Reshaping a helical minibinder against an mRNA interferase

The starting design was a 66-residue, three-helix minibinder that lay with its second helix against the target, an mRNA interferase from a Gammaproteobacteria bacterium. Every structure and binding outcome here came from prediction, and nothing was measured.

Target sequence: MVENAISQQLDYGGIYLVRFDPAKGAEVGKQRPAIVLQSSSMLKAGVPTVLVCPLTSQMRPELEIIRVEIPSRDSLAQCSYAMVEHIRSISVRRITHRKLAQISQTEHSQLRDKVLIVMGFDV

Starting binder sequence: MSFREKFLKAYKEVKGEGELILLILIALWQAAYEEAESPEEKEKSKKIVEYLEKRFEEIKEERKKQ

Here is the predicted structure of the unmutated complex.
């Protein structure tokens, strides 16, 4: 199936352009970079939906405690910030095939720490 | 039932801390468990998954009483 082929090409921690549903009062059909957070075993199994964490280029100092900075690299042209409170499951059909970049193990660890903060844990 | 099917079924939970958020968090920490490079990270992720699964079952039981 097409969804199986799409997810099998994705990497855990890879950054891809993703087409999100428009929010009320927002631009229709926005594409945004997002980090794939689905395990490699599930991706290789060809799952039709995957977890992603969207990125923003907007620096919001008041939200720094729950943001993970992802410096520009490879095809990710702008310094970006992972919005862990917006992690969601999406159809792989919304994910483009071109990998923009890859987050590091340190960035994975920072992301998990920020998720714990959003869950209400002290870090 | 797939994670996506559970997600859509639970979507009507209010406050954003319902079953839907827990299912997303379980999937996230399960992935962290599988991808962990150190035994310490793997054990931490496993404990978080177990905590979240217990919390998920507790919320489901509370809903059945209402």
């Amino acid at each position: 199936m097409v969804e199986n082929a799409i997810s099998q090409q994705l990497d855990y921690g890879g950054i891809y352009l993703v087409r999100f549903d428009p929010a009320k009062g927002a631009e229709v059909g926005k594409q945004r970079p997002a980090i794939v957070l689905q395990s490699s075993s599930m991706l290789k199994a060809g799952v039709p939906t995957v977890l992603v964490c969207p990125l923003t280029s907007q620096m919001r100092p008041e939200l720094e405690i729950i943001r993970v900075e992802i410096p520009s690299r490879d095809s990710l042209a702008q310094c970006s910030y992972a919005m862990v409170e917006h992690i969601r499951s999406i159809s792989v059909r919304r994910i483009t095939h071109r990998k923009l970049a890859q987050i590091s193990q340190t960035e994975h660890s920072q992301l998990r720490d920020k998720v714990l903060i959003v869950m209400g844990f002290d870090v | 039932m797939s994670f996506r099917e559970k997600f859509l079924k639970a979507y009507k939970e209010v406050k954003g801390e319902g079953e839907l958020i827990l299912l997303i968090l379980i999937a996230l920490w399960q992935a962290a468990y599988e991808e962990a490079e150190s035994p310490e990270e793997k054990e931490k992720s496993k404990k978080i998954v177990e905590y979240l699964e217990k919390r998920f079952e507790e919320i489901k039981e509370e809903r059945k009483k209402q």

Binder Ile24 and Ala27 rested on the target's strand residue Leu51, and binder Leu28 met target Ile87 and Val115. Trp29 lay along a target helix, against Arg112, Val115, Leu116 and Met119, the last of which also touched binder Leu25 and Leu52. Toward the edge, binder Glu34 and Glu35 hydrogen-bonded to target serines 39 to 41. Each mutant was built from, and compared with, the best design so far, the incumbent.

For the E35D/L52V mutant, the interface was predicted to bind far worse. Binder Glu35 had touched target Tyr12 and hydrogen-bonded to Ser40, while Leu52 had covered Met119. The mutant could not be placed reliably on the target. Both replacements were shorter and less suited to a helix, so either may have been responsible.

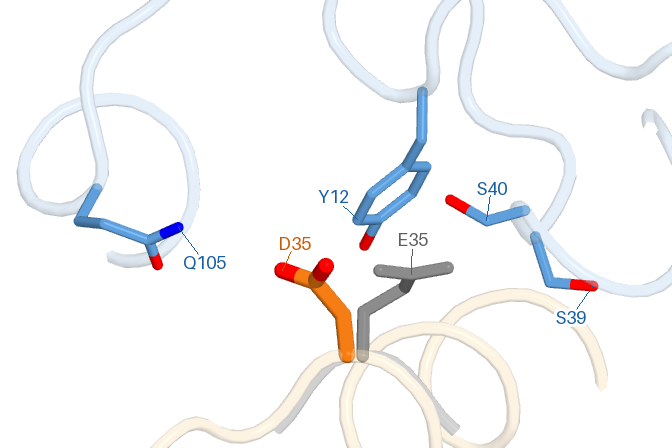
E35D near target Tyr12, Ser39, Ser40 and Gln105, with the old side chain gray, the new one orange and target residues blue. In every panel, a dashed line is a polar contact in that particular model; a bond that most other predictions lack is treated as absent in the text.

The predicted affinity conferred by L28W trailed the incumbent's by a wide margin. Binder Leu28 had fitted against target Ile87 and Val115, and with tryptophan no dependable binding arrangement emerged. Presumably the bulky indole lacked room as the helix then lay.

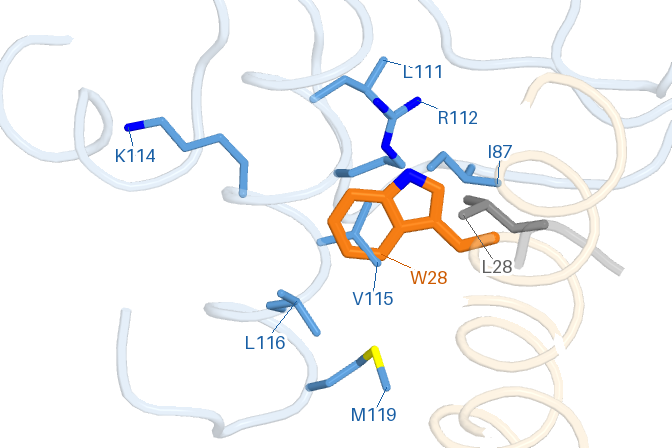
L28W laid onto the earlier design's pose, among target Ile87, Leu111, Arg112, Val115 and Met119.

When the binder took on A27G, the modelled result was a loss of binding. The alanine methyl had sat against target Leu51, which glycine only grazed. Glycine also tends to loosen a helix, which may have added to the cost.

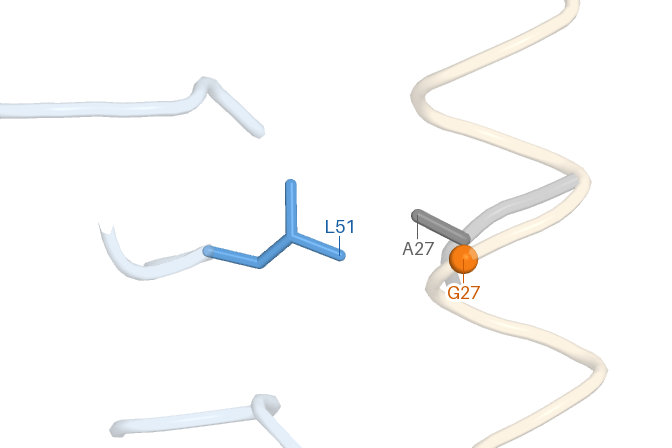
A27G beside target Leu51.

With W29Y included, the binder was expected to underperform the incumbent badly. Trp29 had spanned the target helix from Arg112 to Met119, and the tyrosine mutant's placement was uncertain. A smaller ring with a hydroxyl at its tip probably covered this largely hydrophobic surface less well.

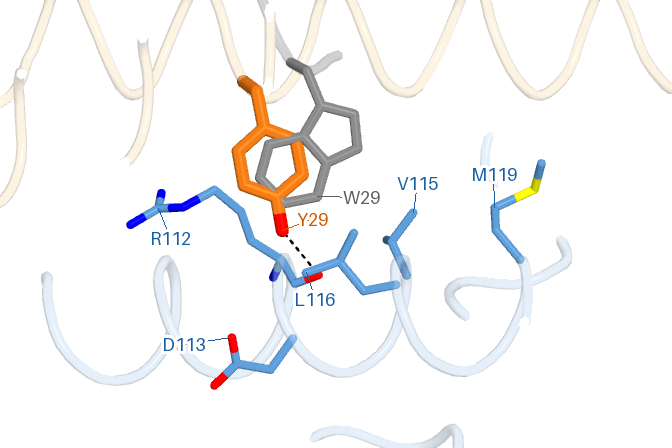
W29Y facing target Arg112, Val115, Leu116 and Met119.

For I24H/E37S, the computed interface bound better, and this mutant became the incumbent. His24 kept isoleucine's contact with target Leu51 and added hydrogen bonds to Gln38 and Thr49. Ser37, in a binder loop, gave up glutamate's contact with target Gln105 and found no stable partner.

The binder also shifted. Its first helix came into play, with Phe3 on target Met42 and Phe7 and Tyr11 on Val47, while Leu25 left Met119, Ala27 left Leu51 and Leu28 left Ile87. An imidazole can both donate and accept hydrogen bonds, which plausibly suited this polar spot beside a leucine, although the two changes were not tested separately.

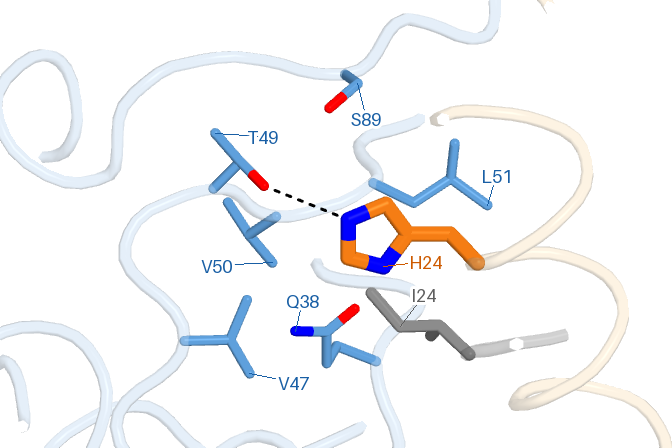
I24H near target Gln38, Thr49 and Leu51, with the old binder laid onto the new pose.

The modelled affinity of L20K/H24I fell far below the incumbent's. Binder Leu20 had lain against target Thr49 and Ser89, whereas lysine made no lasting contact. Ile24 touched Leu51 but could not make histidine's hydrogen bonds. The binder moved, regaining some starting contacts and pulling Phe7 and Tyr11 off Val47. Either change could have caused the loss.

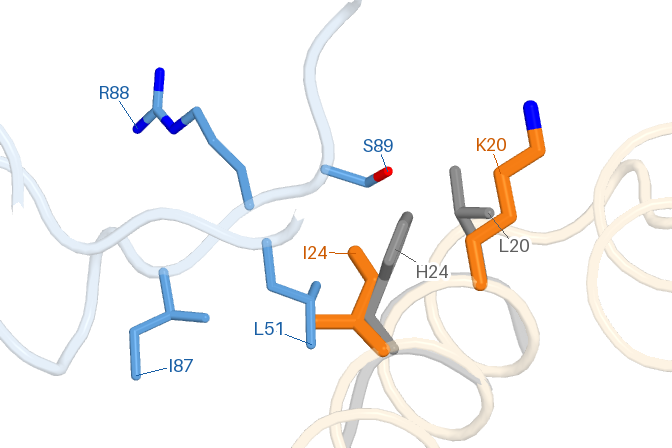
H24I and L20K near target Leu51, Ile87, Arg88 and Ser89, with the old binder laid onto the new pose.

Introducing H24L/I48M brought a predicted loss of binding. Leu24 likewise kept target Leu51 without the hydrogen bonds, and in the third helix Met48 met target Phe121 where isoleucine had met Leu116. Again the binder slid, recovering its Leu25 contact with Met119 and losing first-helix contacts. That repetition suggested His24 held the newer arrangement in place, though both mutants carried a second change.

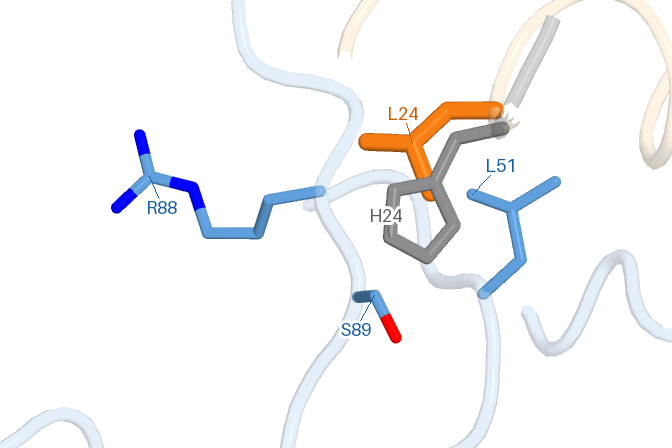
H24L near target Leu51, Arg88 and Ser89, with the old binder laid onto the new pose.

Carrying F3L/A27K, the binder was expected to track the incumbent closely, and the pair was not kept. Leu3 retained phenylalanine's contact with target Met42 and added Ser41 and Ala45, while Lys27 leaned on Met42, which alanine had only brushed. Binder Phe7 and Leu8 gained target Pro48, but Tyr11 lost Val47 and its hydrogen bond to Thr49. Gains and losses may simply have cancelled.

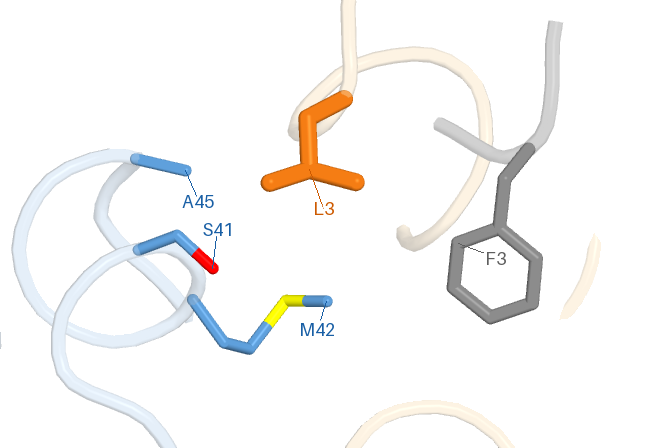
F3L beside target Ser41, Met42 and Ala45, with the old binder laid onto the new pose.

The A32S interface was predicted to bind about the same, so alanine stayed. Serine turned a packing contact with target Arg112 into a hydrogen bond. Other contacts came and went, with the salt bridge from binder Lys44 to target Asp113 among those lost. A hydrogen bond to arginine competes with water and may have been worth little.

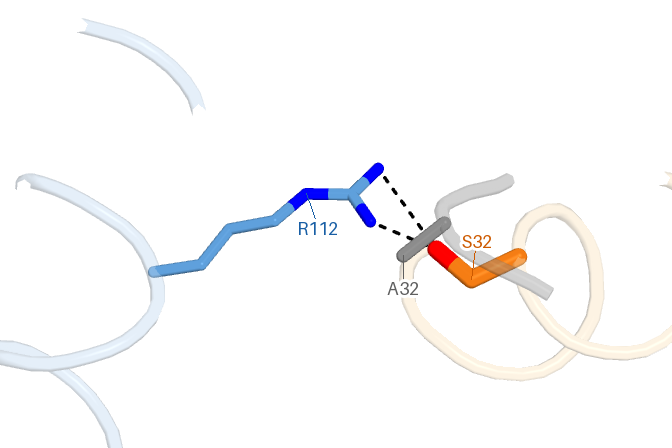
A32S beside target Arg112.

The computed affinity with A27S trailed the incumbent's. Both alanine and serine merely skimmed target Ser39 and Met42, so the contacts did not explain the drop. Helix stability might, since glycine and serine both lost ground here, while helix-friendly lysine had been tolerated alongside F3L.

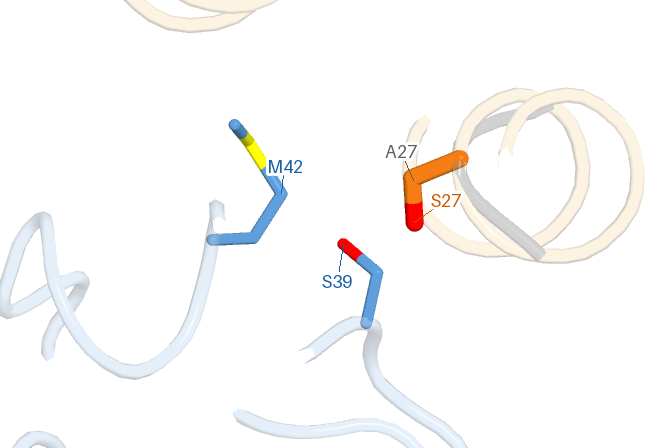
A27S near target Ser39 and Met42.

Giving the binder Y11F produced a large predicted loss of binding. Tyr11 had rested against target Met1, Val47 and Pro48 and hydrogen-bonded to Thr49. Phenylalanine touched Pro48 and Thr49 but had no hydroxyl to offer. Binder Phe3, Phe7 and Ile21 also lost contacts, suggesting that the hydroxyl helped seat the first helix and its neighbours.

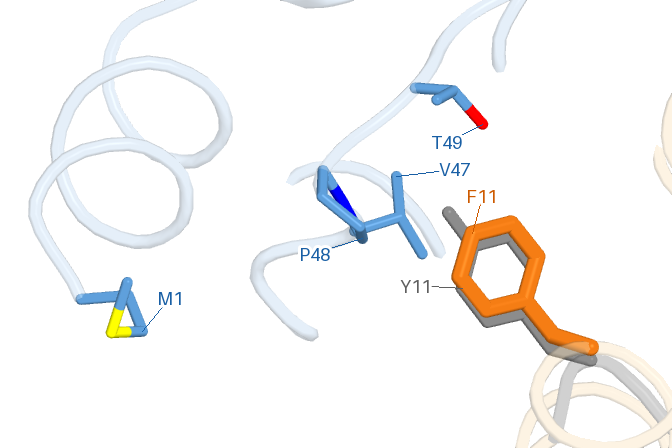
Y11F among target Met1, Val47, Pro48 and Thr49.

With L20M/I21T present, the binder was expected to underperform the incumbent. Met20 kept target Ser89 but lost leucine's contact with Thr49. Thr21 exchanged isoleucine's contact with target Leu51 for hydrogen bonds to the side chain and backbone of Ser89. Those bonds may not have repaid the lost hydrophobic packing, but the two changes could not be disentangled.

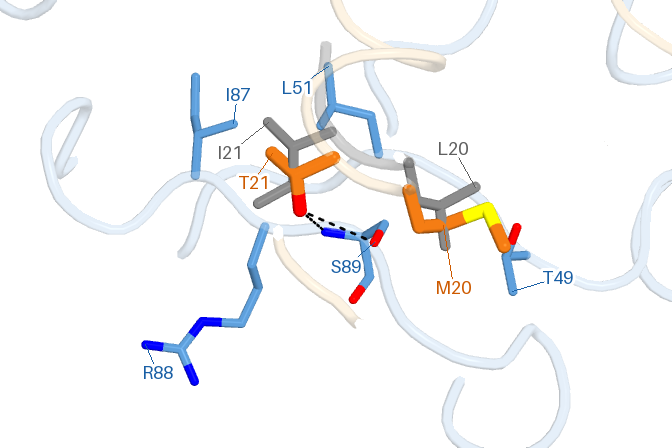
I21T and L20M near target Thr49, Leu51, Arg88 and Ser89.

For H24P, the modelled interface bound worse. Proline lost the hydrogen bonds to target Gln38 and Thr49 and scarcely reached Leu51, and the binder adopted a different pose. Lacking a backbone NH, proline may also have distorted the second helix.

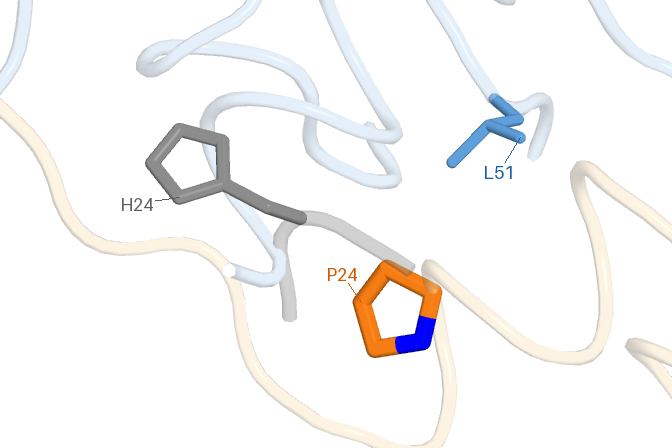
H24P beside target Leu51, with the old binder laid onto the new pose.

The predicted affinity conferred by I21L exceeded the incumbent's, and the change was carried forward. Isoleucine had pressed against target Leu51, whereas leucine made only light contact with Leu51, Ile87, Arg88 and Ser89, which by itself hardly explained a gain. However, binder His24 now reached target Val50 and Leu28 reached Leu51. Removing the branch next to the backbone perhaps let the helix settle better against the strand.

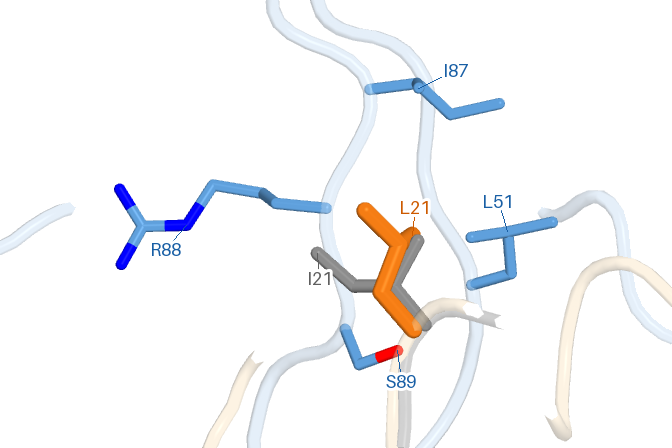
I21L near target Leu51, Ile87, Arg88 and Ser89.

When this incumbent took on L28W, the computed result was an improvement in binding, and the mutant took its place. Leu28 had touched target Tyr12, Leu51 and Arg112. Tryptophan kept those, extended to Leu37, Ile87, His108, Leu111 and Val115, and hydrogen-bonded to His108. Binder His24 also gained Ser89.

The same change had fared very poorly in the starting design. The likely difference was that the helix had since moved, so position 28 faced a pocket with room for an indole and a partner for its NH.

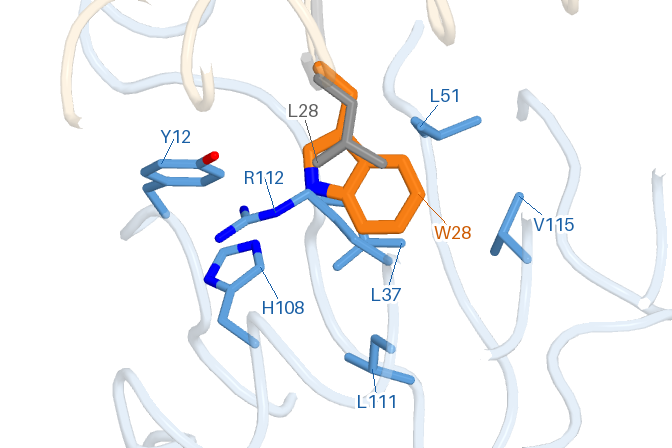
L28W among target Tyr12, Leu37, Leu51, His108, Leu111, Arg112 and Val115.

With H24F included, the binder was predicted to fall far short of the incumbent. Phenylalanine still touched target Gln38, Thr49, Leu51 and Ser89, but lost Val50 and the hydrogen bonds, and binder Phe7 came off Val47. Because this single change retained a flat ring, it was the clearest sign that histidine's polar nitrogens mattered.

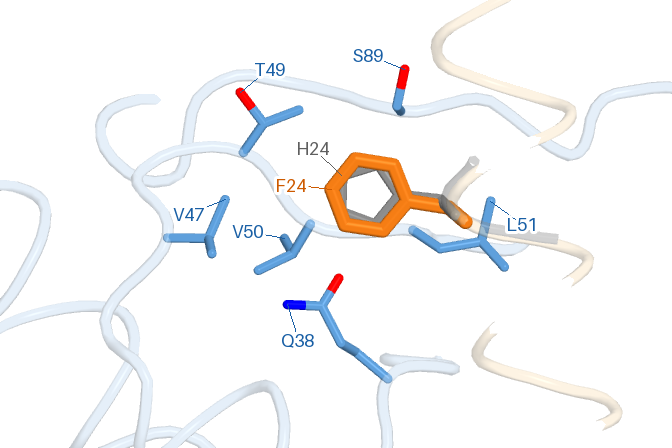
H24F among target Gln38, Thr49, Val50, Leu51 and Ser89.

The best design overall carried I21L/I24H/L28W/E37S. It was predicted to bind far better than the start, with a confidently modelled interface.

Final binder sequence: MSFREKFLKAYKEVKGEGELLLLHLIAWWQAAYEEASSPEEKEKSKKIVEYLEKRFEEIKEERKKQ

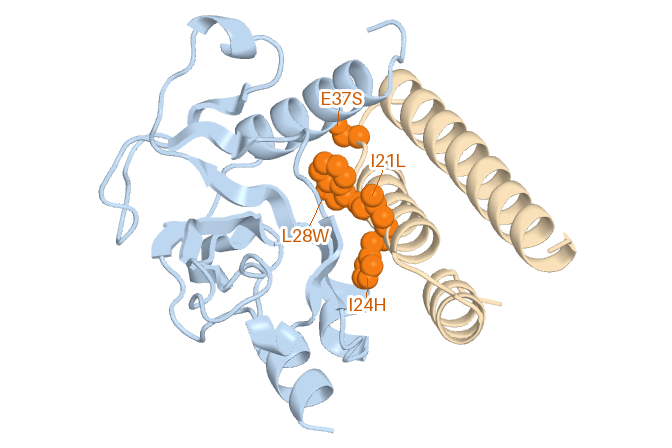
The whole final complex, with the target pale blue, the binder pale orange and side chains that differ from the start as orange spheres.

For this target, the predictions favored hydrophobic packing supported by well-placed hydrogen bonds. At binder position 24 they favored histidine, bonded to target Gln38 and Thr49 above Leu51, and at position 11 tyrosine, also bonded to Thr49, with Phe7 nearby on Met42 and Val47. Position 28 did best with tryptophan in the pocket between target Tyr12 and His108, but only after the binder had shifted. Trp29 lay along target Arg112 and Leu116, and leucines at 20 and 21 covered the strand surface around Thr49, Arg88 and Ser89. The third helix completed the interface, with Lys44 paired to target Asp113, Ile48 on Leu116 and Tyr51 on Phe121.

The predictions argued against nonpolar residues at 24, phenylalanine at 11, glycine or serine at 27 and, at least in the starting pose, tyrosine at 29. Extra hydrogen bonds from Ser32, or from Thr21 alongside Met20, brought no predicted gain. The polar groups most worth keeping appeared to be those on rings that also packed against the target.